Reading a minibinder's interface with a nitroreductase

The surface this binder covers, on a nitroreductase family protein from Bacillota, is a patch of helices and loops where hydrophobic side chains lie among charged and polar ones. The binder, 66 residues long, lays two helices across it. Every structure here is a model, and every verdict on binding is a prediction from it, not a measurement.

Target sequence: MFYDLACKRRSYRDFTDEEVSLEDLNKIMEAGLLAPTGKNAKSVELVLVRDKNQLKALSTFKEAGACFLEKSKAAIVVLSKKDAPTYFQDASLAAIFIQLACEDMGLGSCWANTYKAKYKDDRDCKDFIRELLEIPSDFHVECVIGLGHKKEELKAKAADRKKIHYDKF

Starting binder: MTELEQVKDNIPMLGERIAALFRKRGAMRRSGQYSAAEIREVSEQIDVLADQLDAQKARKRELEAQ

Here is the predicted structure of the unmutated complex.
């Protein structure tokens, strides 16, 4: 049941050495591409990264919060075409579909955000990712999702029902 | 400059150097003008930089634990 999946999904930043099959990775990426897009623009594209040295380089794209990527068995870079009407929303929806698909398969994942990402000397963290992976400049880079087999199962979460408001704030 | 500050500067610099070598190797493959041995030499350079990056990250962890 989807509610149970939503409770179970956590951010996993440590993974076993077991590889994730290309078959499973393709299903995960297909799930991401099935996310809705504004005006059916189909604006989302994905880059799969499995090369150990590319993952290490990718883990340096920002100062904090990306180090786990070198421990990942794969990363999925989530892109959207900048000329699409809701390209930032399209990419975010695809990214969460990817994470839910990982969880549904018993895999762990974590979102490494590019929004307001910083490094010393004002590096453009999105351009670093584009340069590393030869991504055209007309694509928005939303995030990098690292994934792999869980080292341990994290405790499921419950929603804070106080954040639900009926008919008024 | 402290050793910790130097290590923190080295990490993104090594990341950029590795990225540049990936781009170089990609361009070499697309051109069709380079031998497998020449392409392997670039792959070996990437491996060397990746090892240096590992060492800098390990050194950073040591310095932060002090």
């Amino acid at each position: 049941m989807f509610y149970d999946l939503a409770c179970k999904r956590r951010s996993y930043r440590d993974f076993t050495d077991e590889e994730v099959s290309l078959e499973d990775l393709n299903k995960i990426m297909e799930a991401g591409l099935l996310a809705p897009t504004g005006k059916n623009a189909k604006s989302v594209e994905l880059v799969l990264v499995r090369d150990k040295n590319q993952l290490k380089a990718l883990s340096t794209f920002k100062e904090a919060g990306a180090c786990f990527l070198e421990k990942s068995k794969a990363a999925i870079v989530v892109l959207s075409k900048k000329d699409a009407p809701t390209y930032f929303q399209d990419a975010s929806l695809a990214a969460i579909f990817i994470q839910l698909a990982c969880e549904d398969m018993g895999l762990g994942s974590c979102w490494a955000n590019t929004y307001k990402a910083k490094y010393k000397d004002d590096r453009d963290c999105k351009d670093f990712i584009r340069e590393l992976l030869e991504i055209p400049s007309d694509f928005h880079v939303e995030c990098v999702i690292g994934l792999g087999h869980k080292k341990e199962e994290l405790k499921a979460k419950a929603a804070d029902r106080k954040k639900i408001h009926y008919d008024k704030f | 400059m402290t050793e910790l500050e130097q290590v923190k500067d080295n990490i993104p610099m090594l990341g950029e150097r590795i990225a540049a070598l990936f781009r170089k190797r990609g361009a070499m493959r697309r051109s069709g003008q380079y031998s497998a041995a020449e392409i392997r030499e670039v792959s070996e350079q990437i491996d060397v930089l990746a090892d240096q990056l590992d060492a800098q990250k390990a050194r950073k962890r040591e310095l932060e634990a002090q």

All swaps are in the binder. Each mutant is compared with the baseline, the best design up to that point.

Could Ile11His/Ala19Phe give the binder a tighter predicted hold? On its first helix, Ile11 rests against target Thr60, and Ala19 against target Phe128 and Leu132. No, the predicted hold is far looser, and no reliable bound structure emerges. Phenylalanine may be too bulky for alanine's space, or histidine too polar to replace isoleucine.

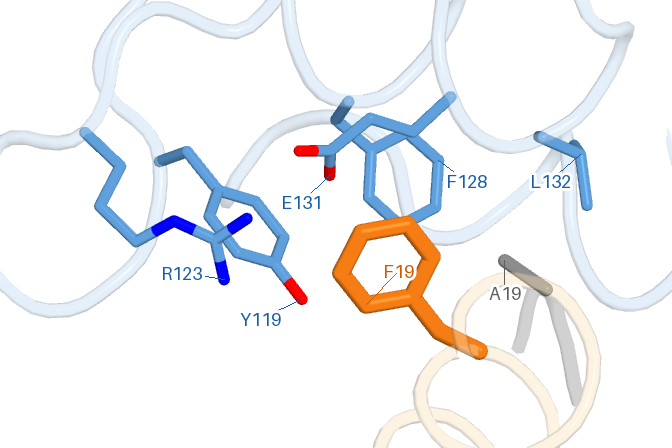
Ala19Phe near target Phe128, Glu131 and Leu132, with the old side chain gray, the new one orange and target residues blue. The close-ups each come from a single predicted structure, whose polar contacts are dashed; the discussion ignores those that don't recur across predictions.

Is Arg23Glu/Asp47Leu expected to make the binder less effective? Arg23 forms a salt bridge with target Glu131, while Asp47, on the second helix, hydrogen-bonds to target Asn53. Yes, it is predicted to be much less effective, with no clear placement on the target. Glutamate would face a like charge, and leucine's side chain cannot hydrogen-bond, so either could be responsible.

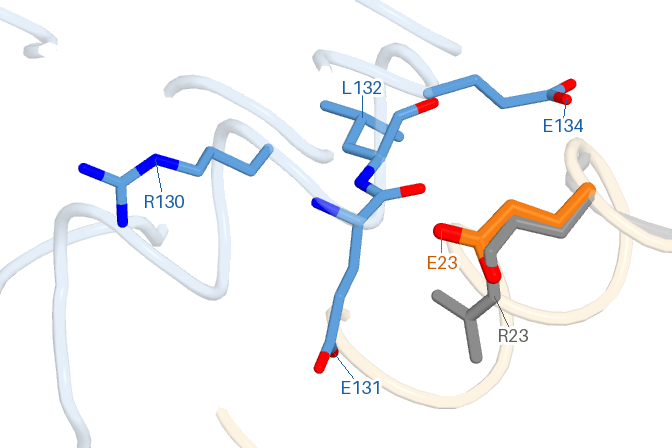
Arg23Glu, overlaid on the baseline's pose, near target Glu131, Leu132 and Glu134.

How does Pro12Ala/Arg30Asn affect the predicted favorability of binding? Pro12 leans on target Tyr119 and makes a backbone hydrogen bond to target Arg123, and Arg30 pairs with target Glu134. Computed favorability stays about the same, so the baseline stands. Ala12 keeps proline's contacts. Asn30 loses the salt bridge, and binder Arg23 loses its own, but binder Lys8 gains one with target Glu63, which may compensate.

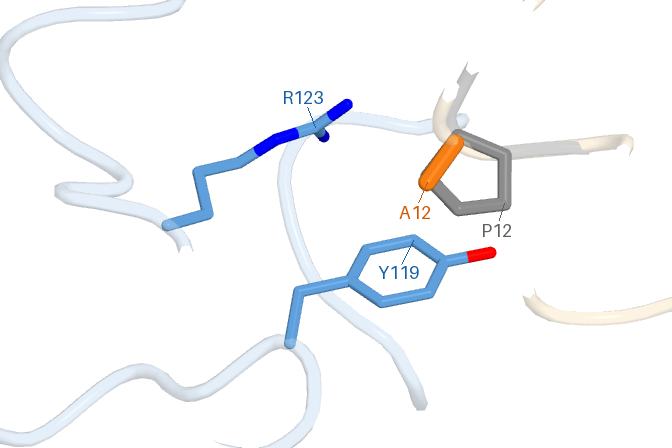
Pro12Ala beside target Tyr119 and Arg123.

Imagine a binder differing only by Gln45Met/Lys57Tyr, both on the second helix. Gln45 has no lasting target contact, while Lys57 hydrogen-bonds to target Ser59 and pairs with target Glu70. How would its computed affinity compare? It is predicted to be higher, and this mutant becomes the baseline. Tyr57 hydrogen-bonds to Ser59, now including its backbone, and lies against target Cys67 and Glu70, while binder Arg61 takes up the salt bridge. Met45 stays off the interface, so tyrosine's broad ring and hydroxyl are the likelier cause, though neither swap is tried alone.

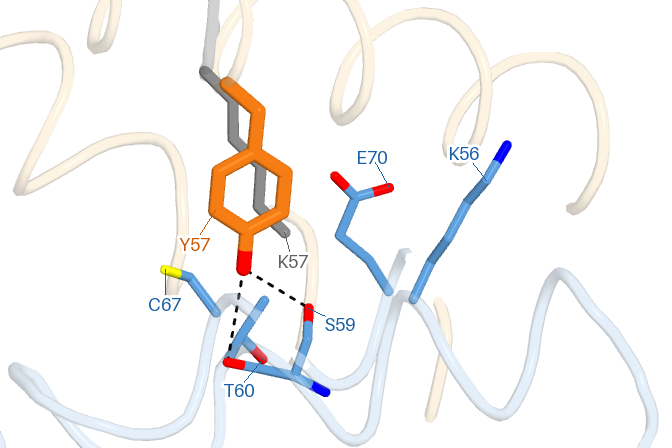
Lys57Tyr among target Ser59, Cys67 and Glu70.

Is Arg23Val/Asp47Gly predicted to leave the target more firmly bound? In this baseline Arg23 lies against target Glu131 without a salt bridge, and Asp47 still hydrogen-bonds to target Asn53. No, it is modeled as about equally firm, and the swaps are not kept. Val23 preserves the contact with Glu131, while Gly47 only grazes Asn53. Apparently neither arginine's charge nor aspartate's hydrogen bond is essential here.

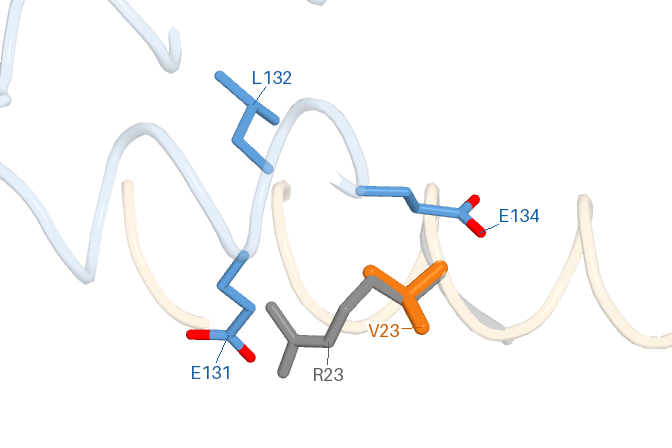
Arg23Val near target Glu131, Leu132 and Glu134.

Might Phe22Glu/Asp54Asn tighten the modeled hold? Phe22 spreads across target Asp51, Asn53, Gln54 and Leu132. Binder Asp54 pairs with target Lys56 but also sits near the like charge of target Glu70. No, the expected hold is far looser, and the model finds no convincing complex. Trading a broad ring for an acid beside Asp51 probably costs packing and adds repulsion, and asparagine gives up the Lys56 salt bridge.

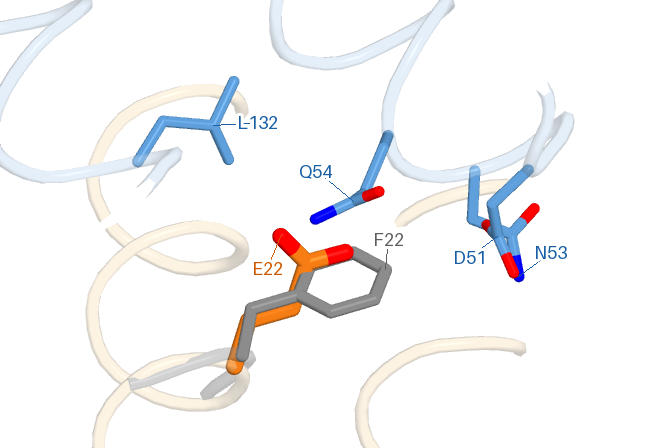
Phe22Glu, overlaid on the baseline's pose, near target Asp51, Asn53, Gln54 and Leu132.

Is the binder expected to be less effective with Glu16Ala/Ile18Val? Glu16 forms a salt bridge with target Arg123 and rests on target Phe128, and Ile18 touches target Ala57. Yes, it is predicted to bind far less well, with no dependable pose. Both side chains shrink, and alanine has no charge to offer Arg123, which plausibly leaves the first helix poorly anchored.

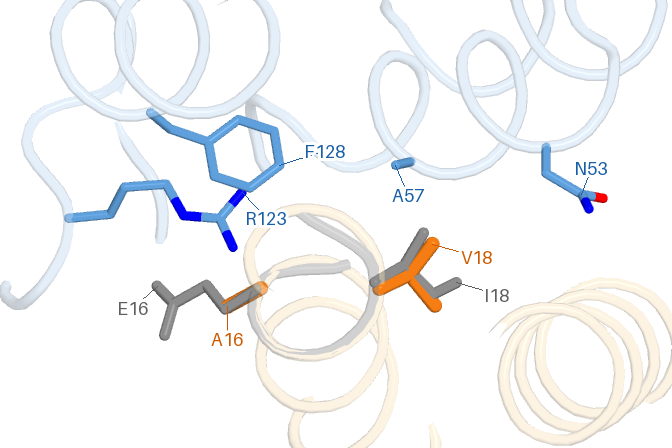
Glu16Ala/Ile18Val, overlaid on the baseline's pose, near target Ala57, Arg123 and Phe128.

What does Gly15Ala/Arg23Met do to the predicted favorability of binding? Gly15 just brushes target Ala57, Thr60 and Phe128, and Arg23 lies against target Glu131. Computed favorability drops sharply. Met23 reaches target Phe128, Glu131 and Leu132, but the binder shifts. Its Asp9 loses a salt bridge to target Lys120, its Ile11 leaves Thr60, and its Glu16 abandons target Arg123 for Lys120. Alanine's added methyl may lift the helix, or methionine may draw it out of place.

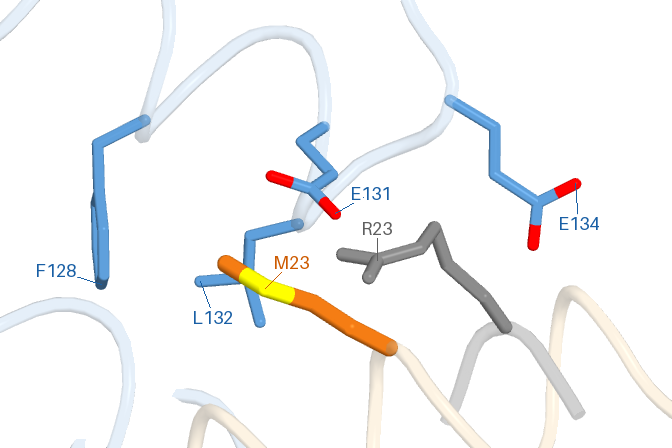
Arg23Met near target Phe128, Glu131 and Leu132.

Suppose the only difference is Phe22Val/Ile46Thr, where Phe22 spans target Asp51, Asn53, Gln54 and Leu132, and Ile46 meets target Asn53. How would the modeled affinity compare? It is predicted to be much lower. Thr46 still touches Asn53, but Val22 reaches only Asn53 and Gln54, and small gains elsewhere do not make up the difference. Since uncharged valine fares badly as well as glutamate, the ring's size probably matters.

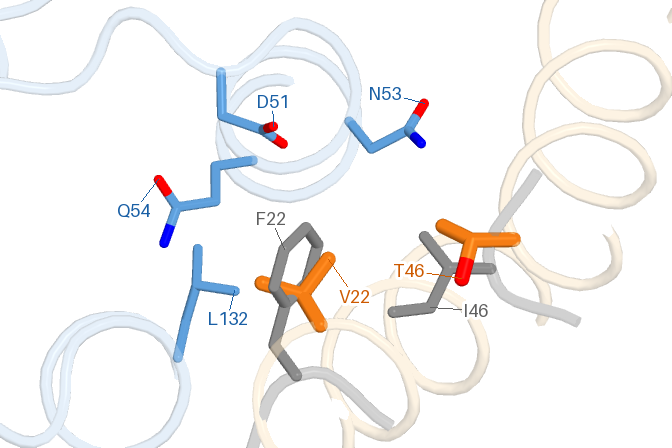
Phe22Val/Ile46Thr near target Asp51, Asn53, Gln54 and Leu132.

Would Gly15Ala/Glu16Gly be expected to hold the target more firmly? Gly15 lies close to target Ala57, Thr60 and Phe128, and Glu16 pairs with target Arg123. No, much less firmly, by a prediction that yields no settled pose. Glycine at 16 removes the salt bridge and tends to destabilize a helix, while alanine may again crowd position 15.

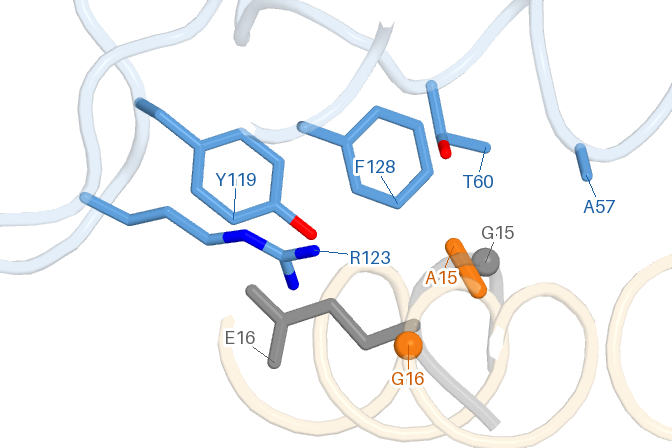
Gly15Ala/Glu16Gly near target Ala57, Thr60, Arg123 and Phe128.

Could Pro12Ala/Gly26Asn give a tighter computed hold? Pro12 contacts target Tyr119 and Arg123, while Gly26 hardly reaches target Glu134. Yes, the predicted hold is tighter, and this mutant becomes the baseline. Asn26 hydrogen-bonds to Glu134, Ala12 adds a backbone hydrogen bond to Tyr119, and binder Lys8 pairs with target Glu63. Unlike proline, alanine has a backbone NH and fits readily within a helix. It brought no net gain alongside Arg30Asn, however, so the credit belongs to the pair.

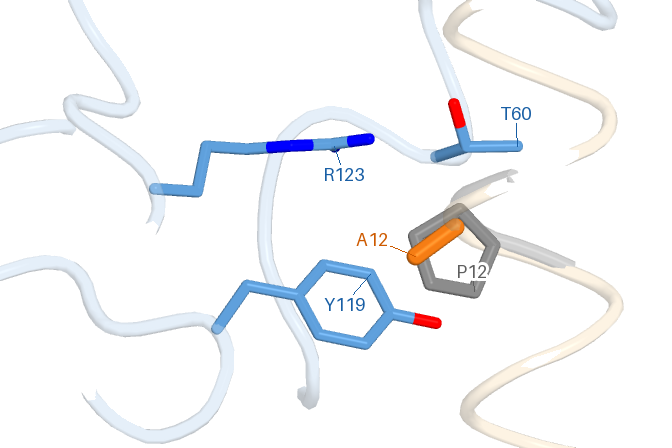
Pro12Ala near target Thr60, Tyr119 and Arg123.

Is Glu16Ile/Arg23His predicted to make the binder less effective? Glu16 engages target Arg123 and Phe128, and Arg23 rests on target Glu131. Yes, far less effective in the model. Ile16 touches Arg123 but cannot pair with its charge and misses Phe128. His23 scarcely meets Glu131, and binder Lys8 lets go of target Glu63. The lost salt bridges likely account for much of the decline.

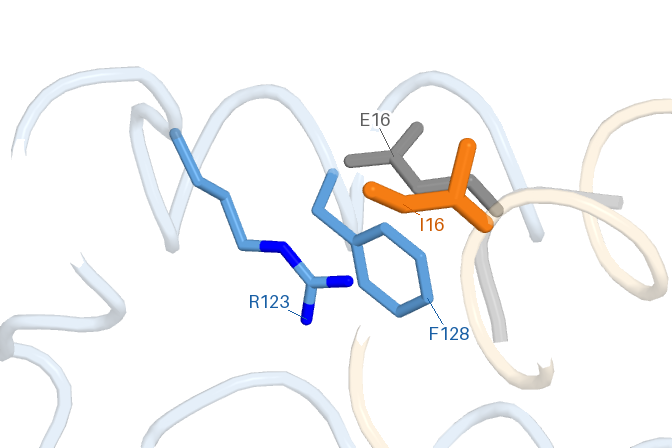
Glu16Ile beside target Arg123 and Phe128.

How is the computed favorability of binding affected by Ile11Ala/Glu16Met? Ile11 sits against target Thr60, and Glu16 against target Arg123 and Phe128. Predicted favorability goes down. Ala11 only skims Thr60 and target Tyr119, while Met16 keeps Phe128 but loses Arg123. Methionine seems to supply glutamate's packing without its charge, perhaps why this loss is milder than the earlier ones involving position 16.

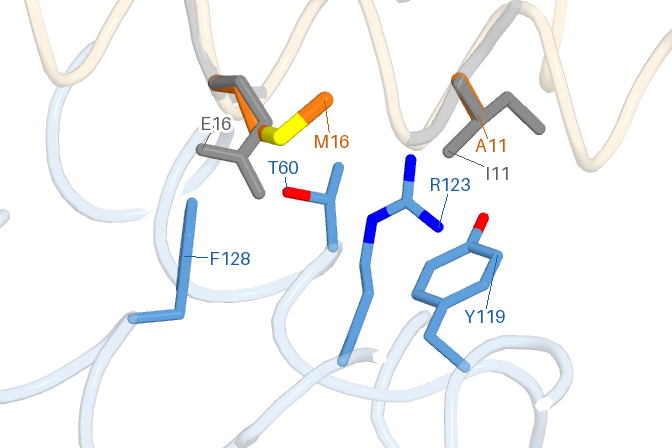
Ile11Ala/Glu16Met near target Thr60, Tyr119, Arg123 and Phe128.

Picture the baseline with Asn26Gly/Tyr57Lys, restoring two starting residues. Asn26 bonds to target Glu134, and Tyr57 engages target Ser59, Cys67 and Glu70. How would the predicted affinity compare? It is expected to be far lower, with no trustworthy bound structure. This suggests that one or both contribute, although Ala12 and Met45 cannot be judged from it. The contacts do not explain the lost pose, since the starting binder has one with Gly26 and Lys57.

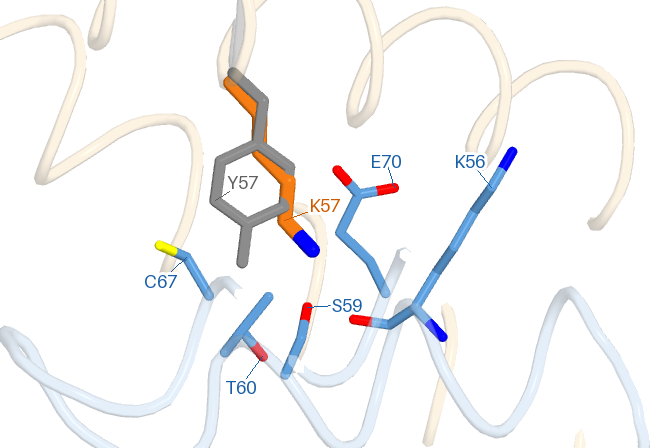
Tyr57Lys, overlaid on the baseline's pose, near target Ser59, Cys67 and Glu70.

Is the target predicted to be bound more firmly with Lys8Glu/Glu16Asp? Lys8 pairs with target Glu63 and makes a backbone hydrogen bond to target Tyr119, while Glu16 meets target Arg123 and Phe128. No, far less firmly, the model predicts. Glu8 brings a like charge up to Glu63, the shorter Asp16 keeps the salt bridge but misses Phe128, and binder Ala12 loses its backbone hydrogen bonds. Repulsion and reduced reach may both loosen this end of the helix.

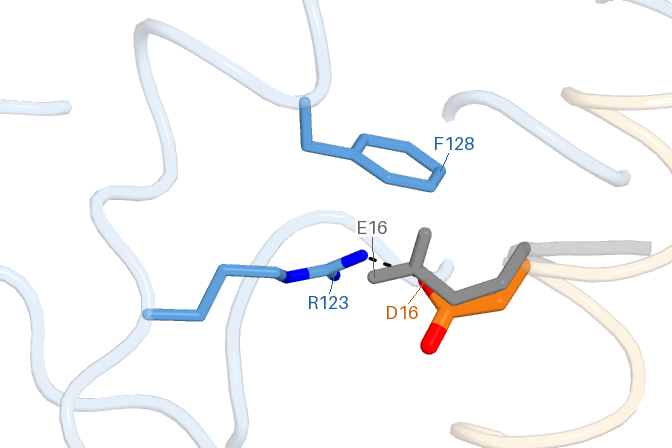
Glu16Asp beside target Arg123 and Phe128.

Can Ile18Thr/Tyr57Ala tighten the predicted hold? Ile18 touches target Ala57, and binder Tyr57 covers target Ser59, Cys67 and Glu70. No, the computed hold is looser. Thr18 keeps its contact, but the alanine replacing tyrosine makes no lasting one. Contacts elsewhere are both gained and lost, leaving the missing ring and hydroxyl as the likeliest explanation.

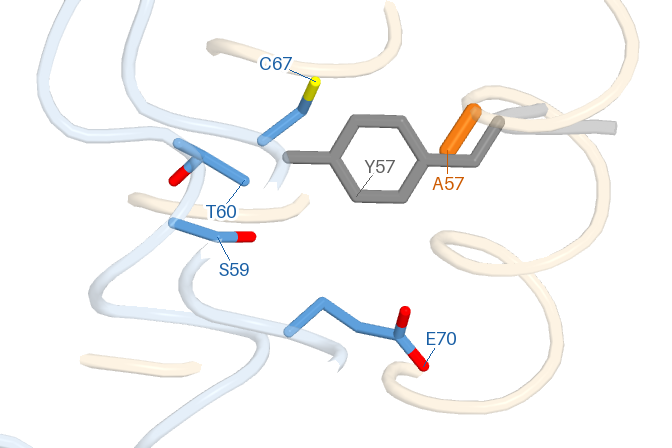
Tyr57Ala near target Ser59, Cys67 and Glu70.

The best design therefore carries Pro12Ala/Gly26Asn/Gln45Met/Lys57Tyr. It is predicted to bind far better than the starting binder, and its modeled interface is confident.

Final binder: MTELEQVKDNIAMLGERIAALFRKRNAMRRSGQYSAAEIREVSEMIDVLADQLDAQYARKRELEAQ

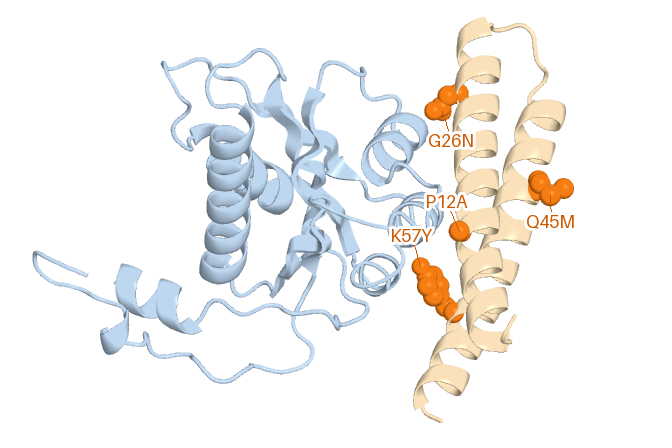
The final complex, with the target pale blue, the binder pale orange and the side chains that differ from the start as orange spheres.

What does this target want from a binder? Because swaps came in pairs, each preference is an inference. On the first helix, the predictions favor glutamate at 16, acidic enough for target Arg123 and long enough for target Phe128, and a broad ring at 22 over target Asp51, Asn53 and Gln54. They favor glycine at 15 and a small residue at 19, with isoleucines at 11 and 18 against target Thr60 and Ala57. Toward the ends of that helix, they favor lysine at 8 for target Glu63, alanine at 12 beside target Tyr119, and a hydrogen-bond donor such as asparagine at 26 for target Glu134.

On the second helix, they favor tyrosine at 57, reaching target Ser59, Cys67 and Glu70, and retain aspartate at 54 opposite target Lys56. Positions 23, 30 and 47 each tolerate some change. The predictions argue against placing acids at 8, 22 or 23, where they face the target's own, against adding bulk at 15 or 19, and against trimming the side chains at 16, 22 and 57.